# A minibinder against an Enterobacterales DUF4440 domain-containing protein

The target was a DUF4440 domain-containing protein from Enterobacterales.

Target sequence: MNRYFNEVLDAHVAIENWLGQGEGQLDALLARFDADFTLIALNGSKLDFPALRGFFQAHHAAKRGLRIAIEEMTLLAQWPGGAVVNYRERQTLPGQTATLRYSTVVFTQLDAQIQWRHLHETPLVG

Starting binder: NSEEERELVRAAASSIEGQIAFFFWWNEGDSDGASSERDERFLRLVEEEAEEIREEFVRRGASPRALRLYDRAIDRALSLLREEIERRRRAAQQ

Computed backbone of the complex, before any changes:
């Protein structure tokens, strides 16, 4: 299994546990992200690491029943110090229509640790 | 220089503004059972972050003009955040 594909899956398990059940350690979740992490969010907002931290702090166990499924993982590029992965993410909450997005993540490595450097998400309409 | 300083202040304020905009976008349409507590928690987190950023600017010797620009931007962002929280609270009481 590609290490970057495993990180996409593992990170989303951690996110699902945090948002859905308030399980896991916030510091461990945030350690997956580079201190210079940036995100183009679903609404077009540009977010940075402090904003990401604030988002997770505000949503501890806030999305009860959340399920996250990762689909269509594709390795777009890879080099000794990083990779670019594209994937589709399906989120479901009880009693709500599922939401979909396509995501492109840029990963870097620090001392063999894979870190999220940049994420761009585009919502799937329809 | 003062132009670089103003750019840093603007970037910091834009980060706060983006965080606020995404928070409400992400939570749009949620039922209001736990929404009020979540919203108040978010407000406190943003206030704390904004103060931490201000303290760093002071520690780095930011000019009074830069601090005033920062303070005005943050005051406006927090005012809008509080207004939106209040609007949502009133809507939930309908």
């Amino acid at each position: 299994m590609n290490r970057y594909f495993n990180e996409v899956l593992d990170a989303h398990v951690a996110i699902e546990n945090w948002l859905g059940q308030g399980e896991g350690q916030l510091d461990a979740l945030l350690a997956r992200f580079d201190a210079d992490f940036t995100l183009i969010a679903l609404n077009g907002s540009k977010l940075d690491f402090p904003a990401l931290r604030g988002f997770f702090q505000a949503h501890h166990a806030a999305k009860r029943g959340l399920r996250i499924a990762i689909e269509e993982m594709t390795l777009l590029a890879q080099w000794p110090g990083g990779a670019v992965v594209n994937y589709r993410e399906r989120q479901t909450l009880p009693g709500q229509t599922a939401t979909l997005r396509y995501s492109t993540v840029v990963f870097t490595q620090l001392d063999a640790q894979i870190q999220w450097r940049h994420l761009h998400e585009t919502p799937l309409v329809g | 220089n003062s132009e670089e300083e103003r750019e840093l202040v603007r970037a910091a304020a834009s980060s706060i503004e983006g965080q606020i905009a995404f928070f409400f976008w992400w939570n749009e349409g949620d039922s209001d059972g736990a929404s009020s507590e979540r919203d108040e928690r978010f407000l406190r987190l943003v206030e704390e972050e904004a103060e931490e950023i201000r303290e760093e600017f002071v520690r780095r010797g930011a000019s009074p003009r830069a601090l005033r620009l920062y303070d005005r931007a943050i005051d406006r962002a927090l005012s809008l955040l509080r207004e939106e929280i209040e609007r949502r609270r009133r809507a939930a009481q309908q």

All structures and binding outcomes described here were computed, and none was measured.

## The region of target H59 and K63

Round 1 made the edit N27E in the binder's first helix, where N27 hydrogen-bonded to target H59. The variant underperformed its parent, the starting design, in silico and could not be placed reliably on the target. Glutamate is longer than asparagine, charged and unable to donate a hydrogen bond, any of which may have spoiled the pairing.

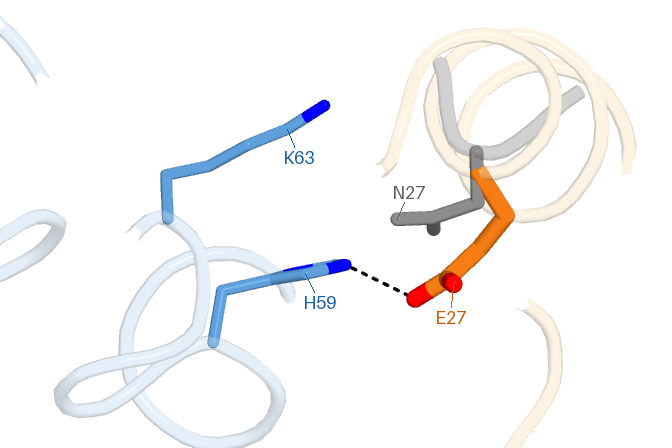
N27E near target H59 and K63, with the old side chain gray, the new one orange and target residues blue. Here and below, any dashes link polar atoms that lie close in one sampled model; some don't hold up in repeat predictions, and the text doesn't count them.

Round 2 combined N27D with F22L, replacing a ring that rested against target A41, L47 and F55. The pair was predicted to be strongly damaging and was dropped. With no trustworthy binding mode to inspect, the loss could not be assigned to either edit.

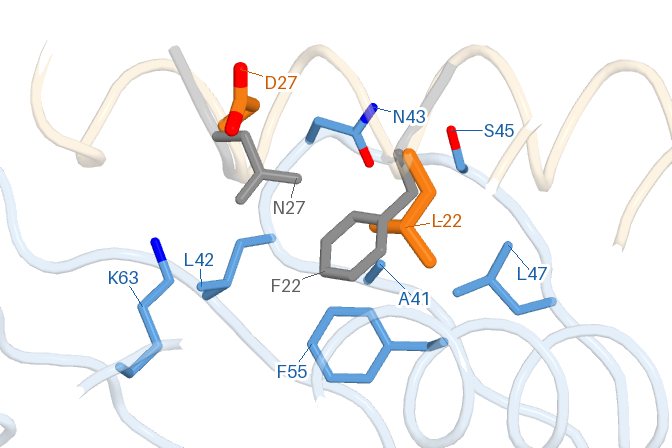
F22L and N27D, laid onto the parent's pose, with target A41, L47, F55 and K63.

Round 3 tried D30L and E49W. The binder's loop residue D30 formed a salt bridge with target K63, and E49, in the second helix, lay against target P50. The result was a poorer predicted binder of uncertain placement, and the parent stayed. Losing the charge pair or adding a bulky indole could each have been responsible.

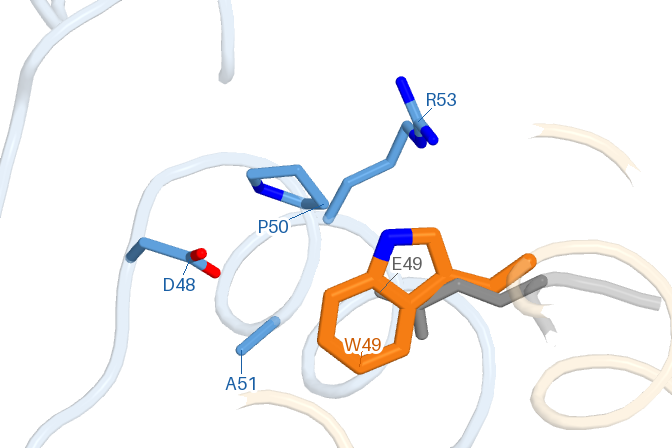
E49W beside target D48, P50, A51 and R53.

In round 4, N27F and E49D altered the binder's partners for target H59 and P50, respectively. This variant underperformed badly in silico and was discarded. Its position was also unresolved, although a phenyl ring could not have reproduced the asparagine's hydrogen bond.

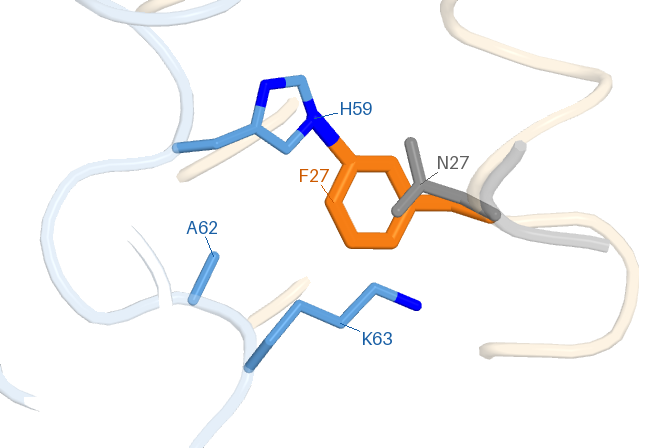
N27F near target H59, A62 and K63.

## The binder's periphery and the target's helical face

Round 5 introduced S14E and S35L, in the first and second helices, at serines that had no consistent contact with the target. The pair was predicted to be beneficial and became the parent. Neither new side chain made a steady contact, so the interface did not explain the gain. Glutamate and leucine both favor helices more than serine does, which may have helped.

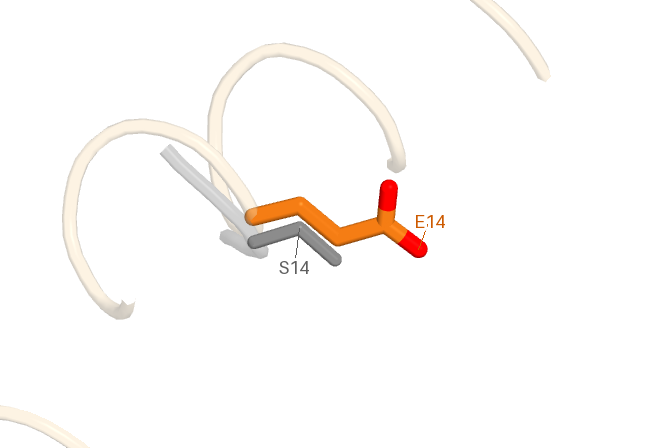
S14E, with no target residue close enough to be drawn.

Round 6 paired Q19K with N27R, replacing binder residues that touched target A51 and H59, respectively. The combination was predicted to be highly deleterious and was not kept. No dependable complex emerged. Plausibly, lysine was ill suited to the nonpolar surface around A51, or arginine was repelled by target K63.

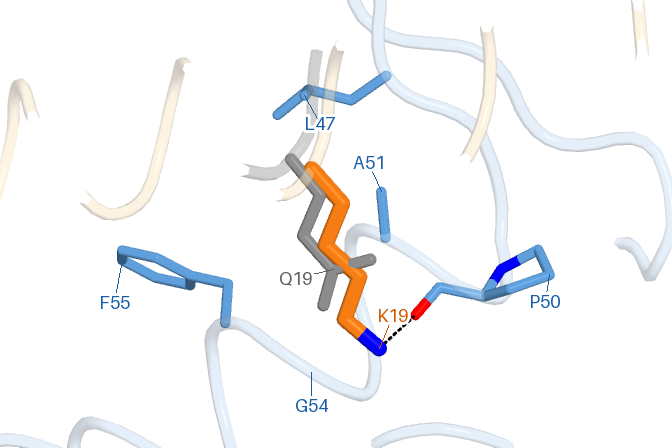
Q19K among target L47, P50, A51, G54 and F55.

Round 7 tested L45I alone, at a second-helix leucine that leaned on target Q57 and A58. The variant was a much better predicted binder and took over as parent. Isoleucine kept those contacts and also reached target G54. Glycine and alanine leave a shallow surface on a helix, and a side chain branching close to its backbone probably fitted this one more snugly.

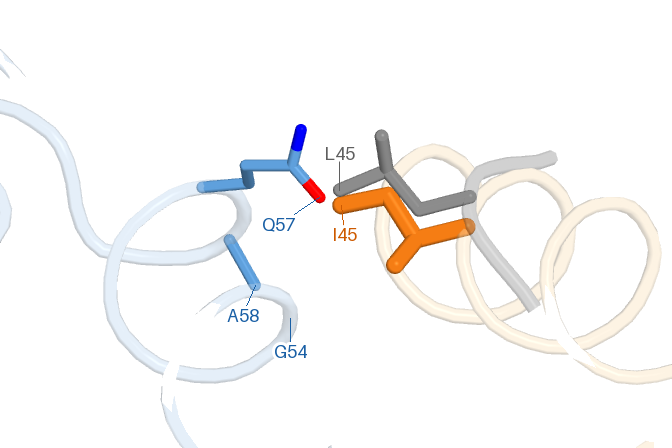
L45I against target G54, Q57 and A58.

Round 8 made F42H and I45F. Binder F42 sat against target A58, while I45 covered G54, Q57 and A58. Together the edits were predicted to be severely damaging, so the parent stood. H42 only grazed A58, and F45 only grazed G54 and Q57. Binder R38 met target H59, but E49 left P50. The larger ring at 45 may have pried the helices apart, though the more polar histidine could also have contributed.

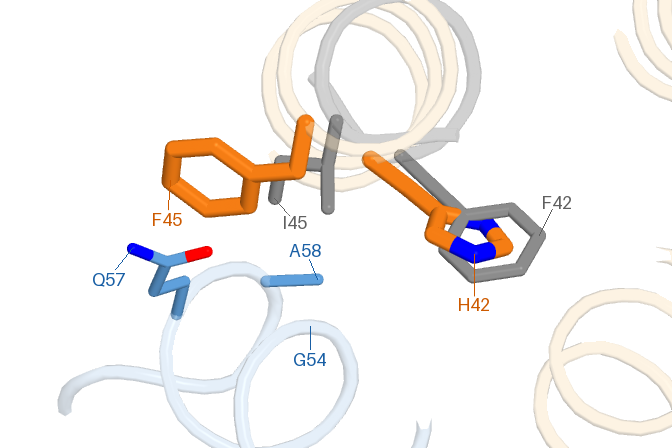
I45F and F42H facing target G54, Q57 and A58.

Round 9 returned to F22L, this time alone, at the ring contacting target A41, L47 and F55. The edit was predicted to be neutral and was not adopted. Leucine touched the same residues, while binder Q19 reached target G54, N27 hydrogen-bonded to K63, and R38 came near K63's like charge. Nonpolar bulk seemed sufficient at 22. This cast suspicion on N27D in round 2, although the parent had since changed.

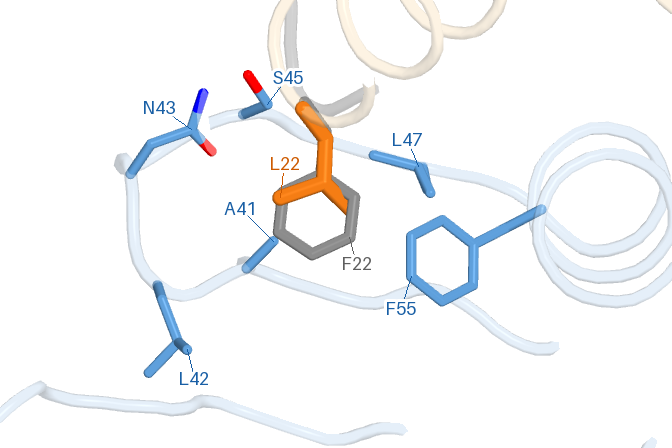
F22L with target A41, L47 and F55 and their neighbors.

## Target P50, A51 and their surroundings

Round 10 combined R41M and E49D. Binder R41 brushed target Q57 and A58, while E49 lay on P50, near the like charge of D48. The pair was predicted to be tolerated, without benefit, and the parent remained. M41 stayed marginal, D49 exchanged the P50 contact for a salt bridge with target R53, and binder R38 gained packing and a hydrogen bond to the backbone of A58. Gains and losses may have cancelled.

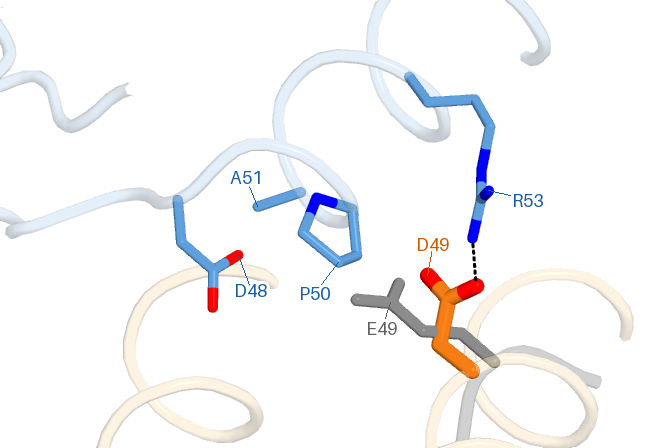
E49D near target D48, P50, A51 and R53.

Round 11 brought Q19L and I53Y. Binder Q19 touched target A51, whereas I53, in the second helix, had no regular partner. The variant outperformed the parent in silico and replaced it. Binder L19 spread across target A51, G54 and F55, and Y53 lay on P50 while hydrogen-bonding to D48. Elsewhere, binder F23 reached target A58, N27 bonded to K63, and E49 paired with R53. Leucine appeared to suit the nonpolar patch and tyrosine its partly polar edge, but their contributions were not separated.

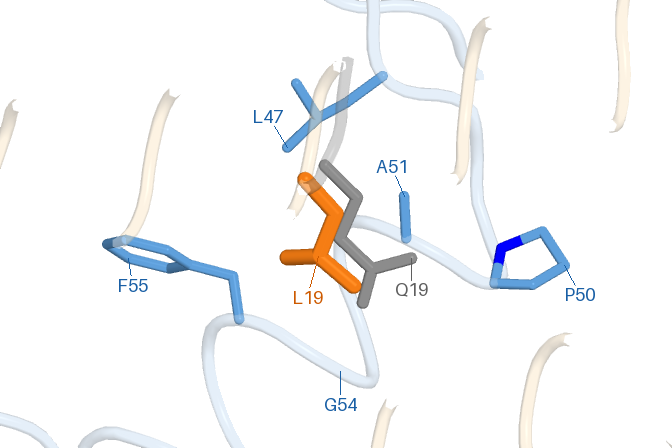
Q19L among target L47, P50, A51, G54 and F55.

## The binder's aromatic residues and their neighbors

Round 12 made W25E and F42S. Binder W25 covered the target's loop residues L42 and N43, and F42 by then only skimmed A58. The variant was a far poorer predicted binder and was set aside. The model could not settle on a complex. Removing two large rings probably cost packing, whether against the target or within the binder.

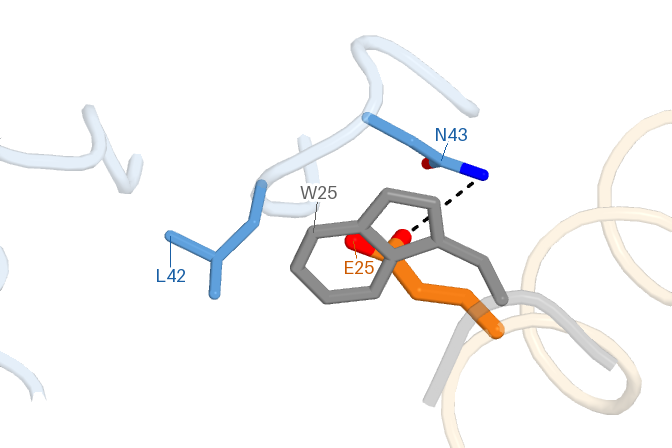
W25E beside target L42 and N43.

Round 13 joined F22L, at the contact with target A41, L47 and F55, to F24I, at a first-helix residue with no steady target contact. The outcome was predicted to be neutral, leaving the parent in place. L22 again preserved its contacts and I24 stayed off the target, while binder N27 lost its bond to K63. Neither ring appeared essential.

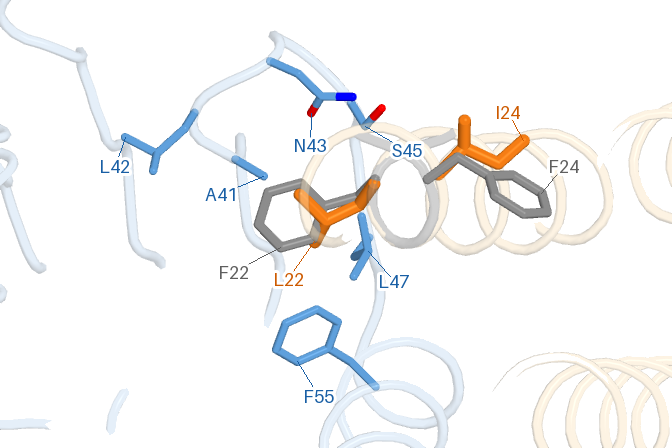
F22L and F24I, with target A41, L47 and F55 among the residues drawn.

Round 14 tried E14K and L19F. Binder E14 lightly touched target K46, and binder L19 lay over A51, G54 and F55. The variant underperformed markedly in silico and went no further. F19 kept the same partners, but K14 made no steady contact. Binder S15 lost its hydrogen bond to the backbone of target D48, F23 left A58, and N27 left K63. The ring may have wedged the first helix outward, and lysine may have been repelled by K46.

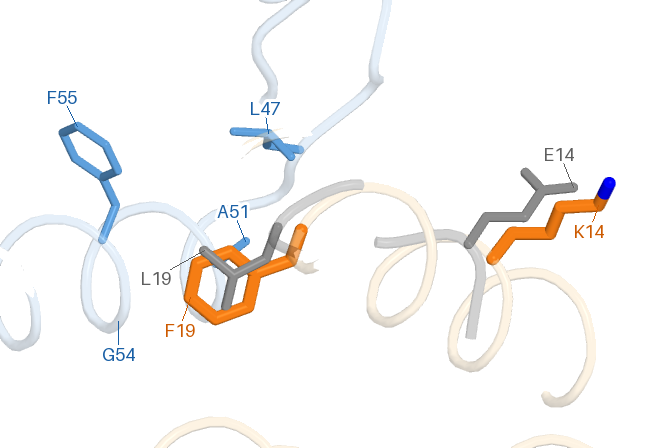
L19F and E14K, with target L47, A51, G54 and F55.

## The rim near target R53 and the S45–D48 strand

Round 15 made E37A and E49L in the second helix. Binder E37 had no lasting target contact, while E49 touched target P50 and formed a salt bridge with R53. The pair was predicted to be advantageous and became the parent. L49 kept the P50 contact without the salt bridge, A37 stayed clear of the target, and binder F22 slipped off L47. Leucine may have been a better match for the nonpolar proline ring, though helix-favoring alanine could share the credit.

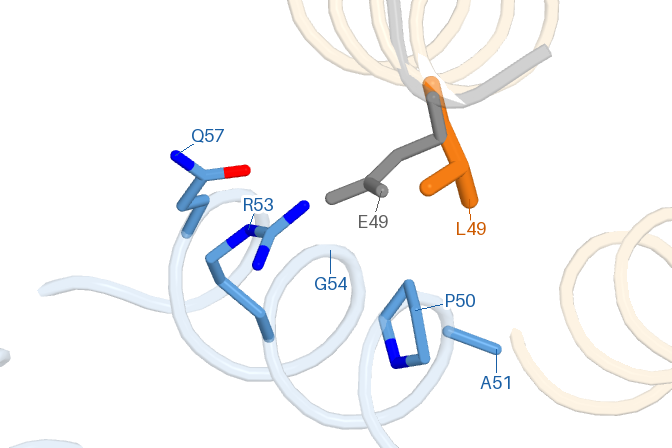
E49L with target P50, A51, R53, G54 and Q57.

Round 16 combined G18R and F42L. The backbone of binder G18, in the first helix, hydrogen-bonded to target S45, and F42 grazed A58. The edits were predicted to be strongly deleterious and were dropped. R18 lay against target K46 without the S45 bond, and L42 had no steady contact. Binder F22 regained L47, but S15 lost its packing and backbone bond with target D48, and N27 lost K63. Arginine may have crowded the strand, although F42L was a possible cause too.

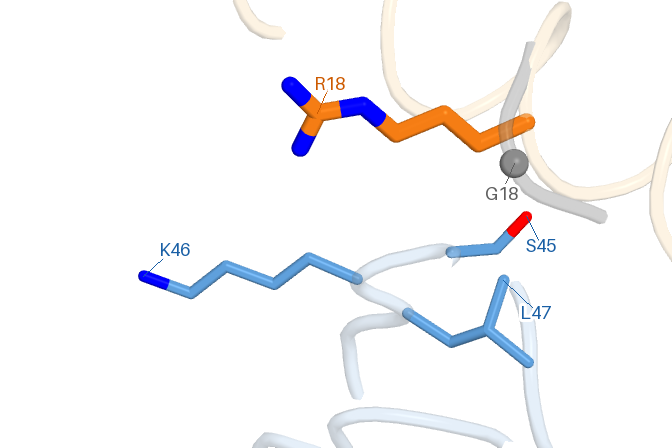
G18R beside target S45, K46 and L47.

Round 17 tested E5D, early in the first helix, where the glutamate had no persistent target contact. The edit was predicted to make little difference and was not carried forward. Aspartate likewise stayed off the target, as expected for a conservative exchange outside the interface.

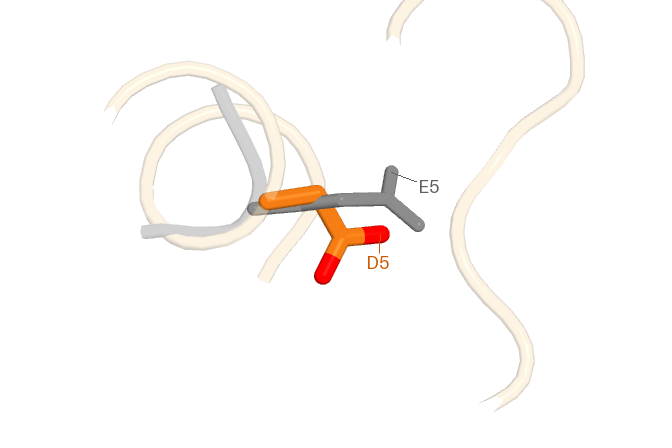
E5D, with no target residue near enough to be shown.

Round 18 made G18E alone, at the glycine whose backbone bonded to target S45. The variant was a poorer predicted binder, and the parent was retained. E18 kept that bond and added packing and hydrogen bonds with S45 and K46, while binder F22 regained L47. However, binder S15 again lost its packing and backbone bond with target D48, and binder L19 left G54. Since arginine and glutamate both accompanied the same loss at S15, bulk seemed a likelier problem than charge.

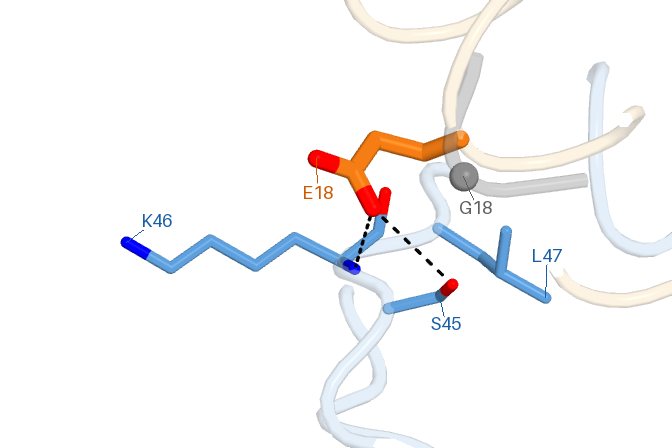
G18E beside target S45, K46 and L47.

## The interface as a whole

The best design came from round 15 and carried S14E, Q19L, S35L, E37A, L45I, E49L and I53Y. It was a far better predicted binder than the starting design, with a confidently modelled interface.

Final binder: NSEEERELVRAAAESIEGLIAFFFWWNEGDSDGALSARDERFLRIVEELAEEYREEFVRRGASPRALRLYDRAIDRALSLLREEIERRRRAAQQ

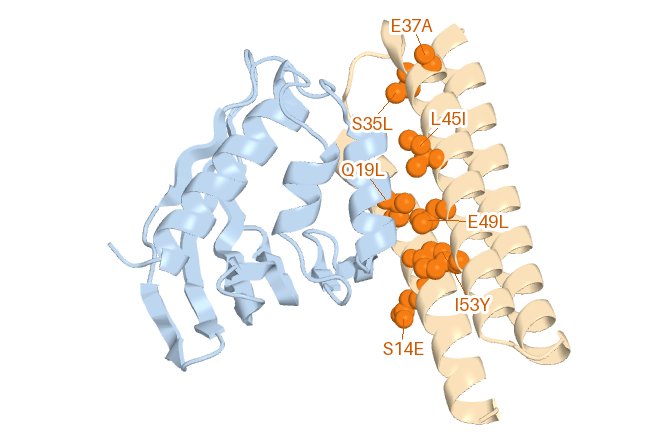
The final complex, with the target pale blue, the binder pale orange and side chains that differ from the start as orange spheres.

The predictions favored a nonpolar center built from side chains of closely matched size. Binder L19 covered target A51, G54 and F55, and I45, the clearest single gain, covered G54, Q57 and A58. Position 22 accepted phenylalanine or leucine against target A41 and F55. Binder L49 and Y53 met target P50, with the tyrosine also hydrogen-bonding to D48. Binder F23 and W26, never edited, lay around target H59, and W25 covered L42 and N43.

At the edges, the predictions favored keeping glycine at binder position 18 beside target S45, serine at 15 bonded to D48, asparagine at 27 bonded to H59 and K63, and aspartate at 30 paired with K63. They argued against long side chains at 18 and against replacing N27. Phenylalanine at 19 or 45, lysine at 14 or 19, and removal of W25, D30 or F42 also appeared in poorer predicted binders, though only alongside other edits. Added contacts were no guarantee of a predicted gain when neighboring residues lost their hold on the target.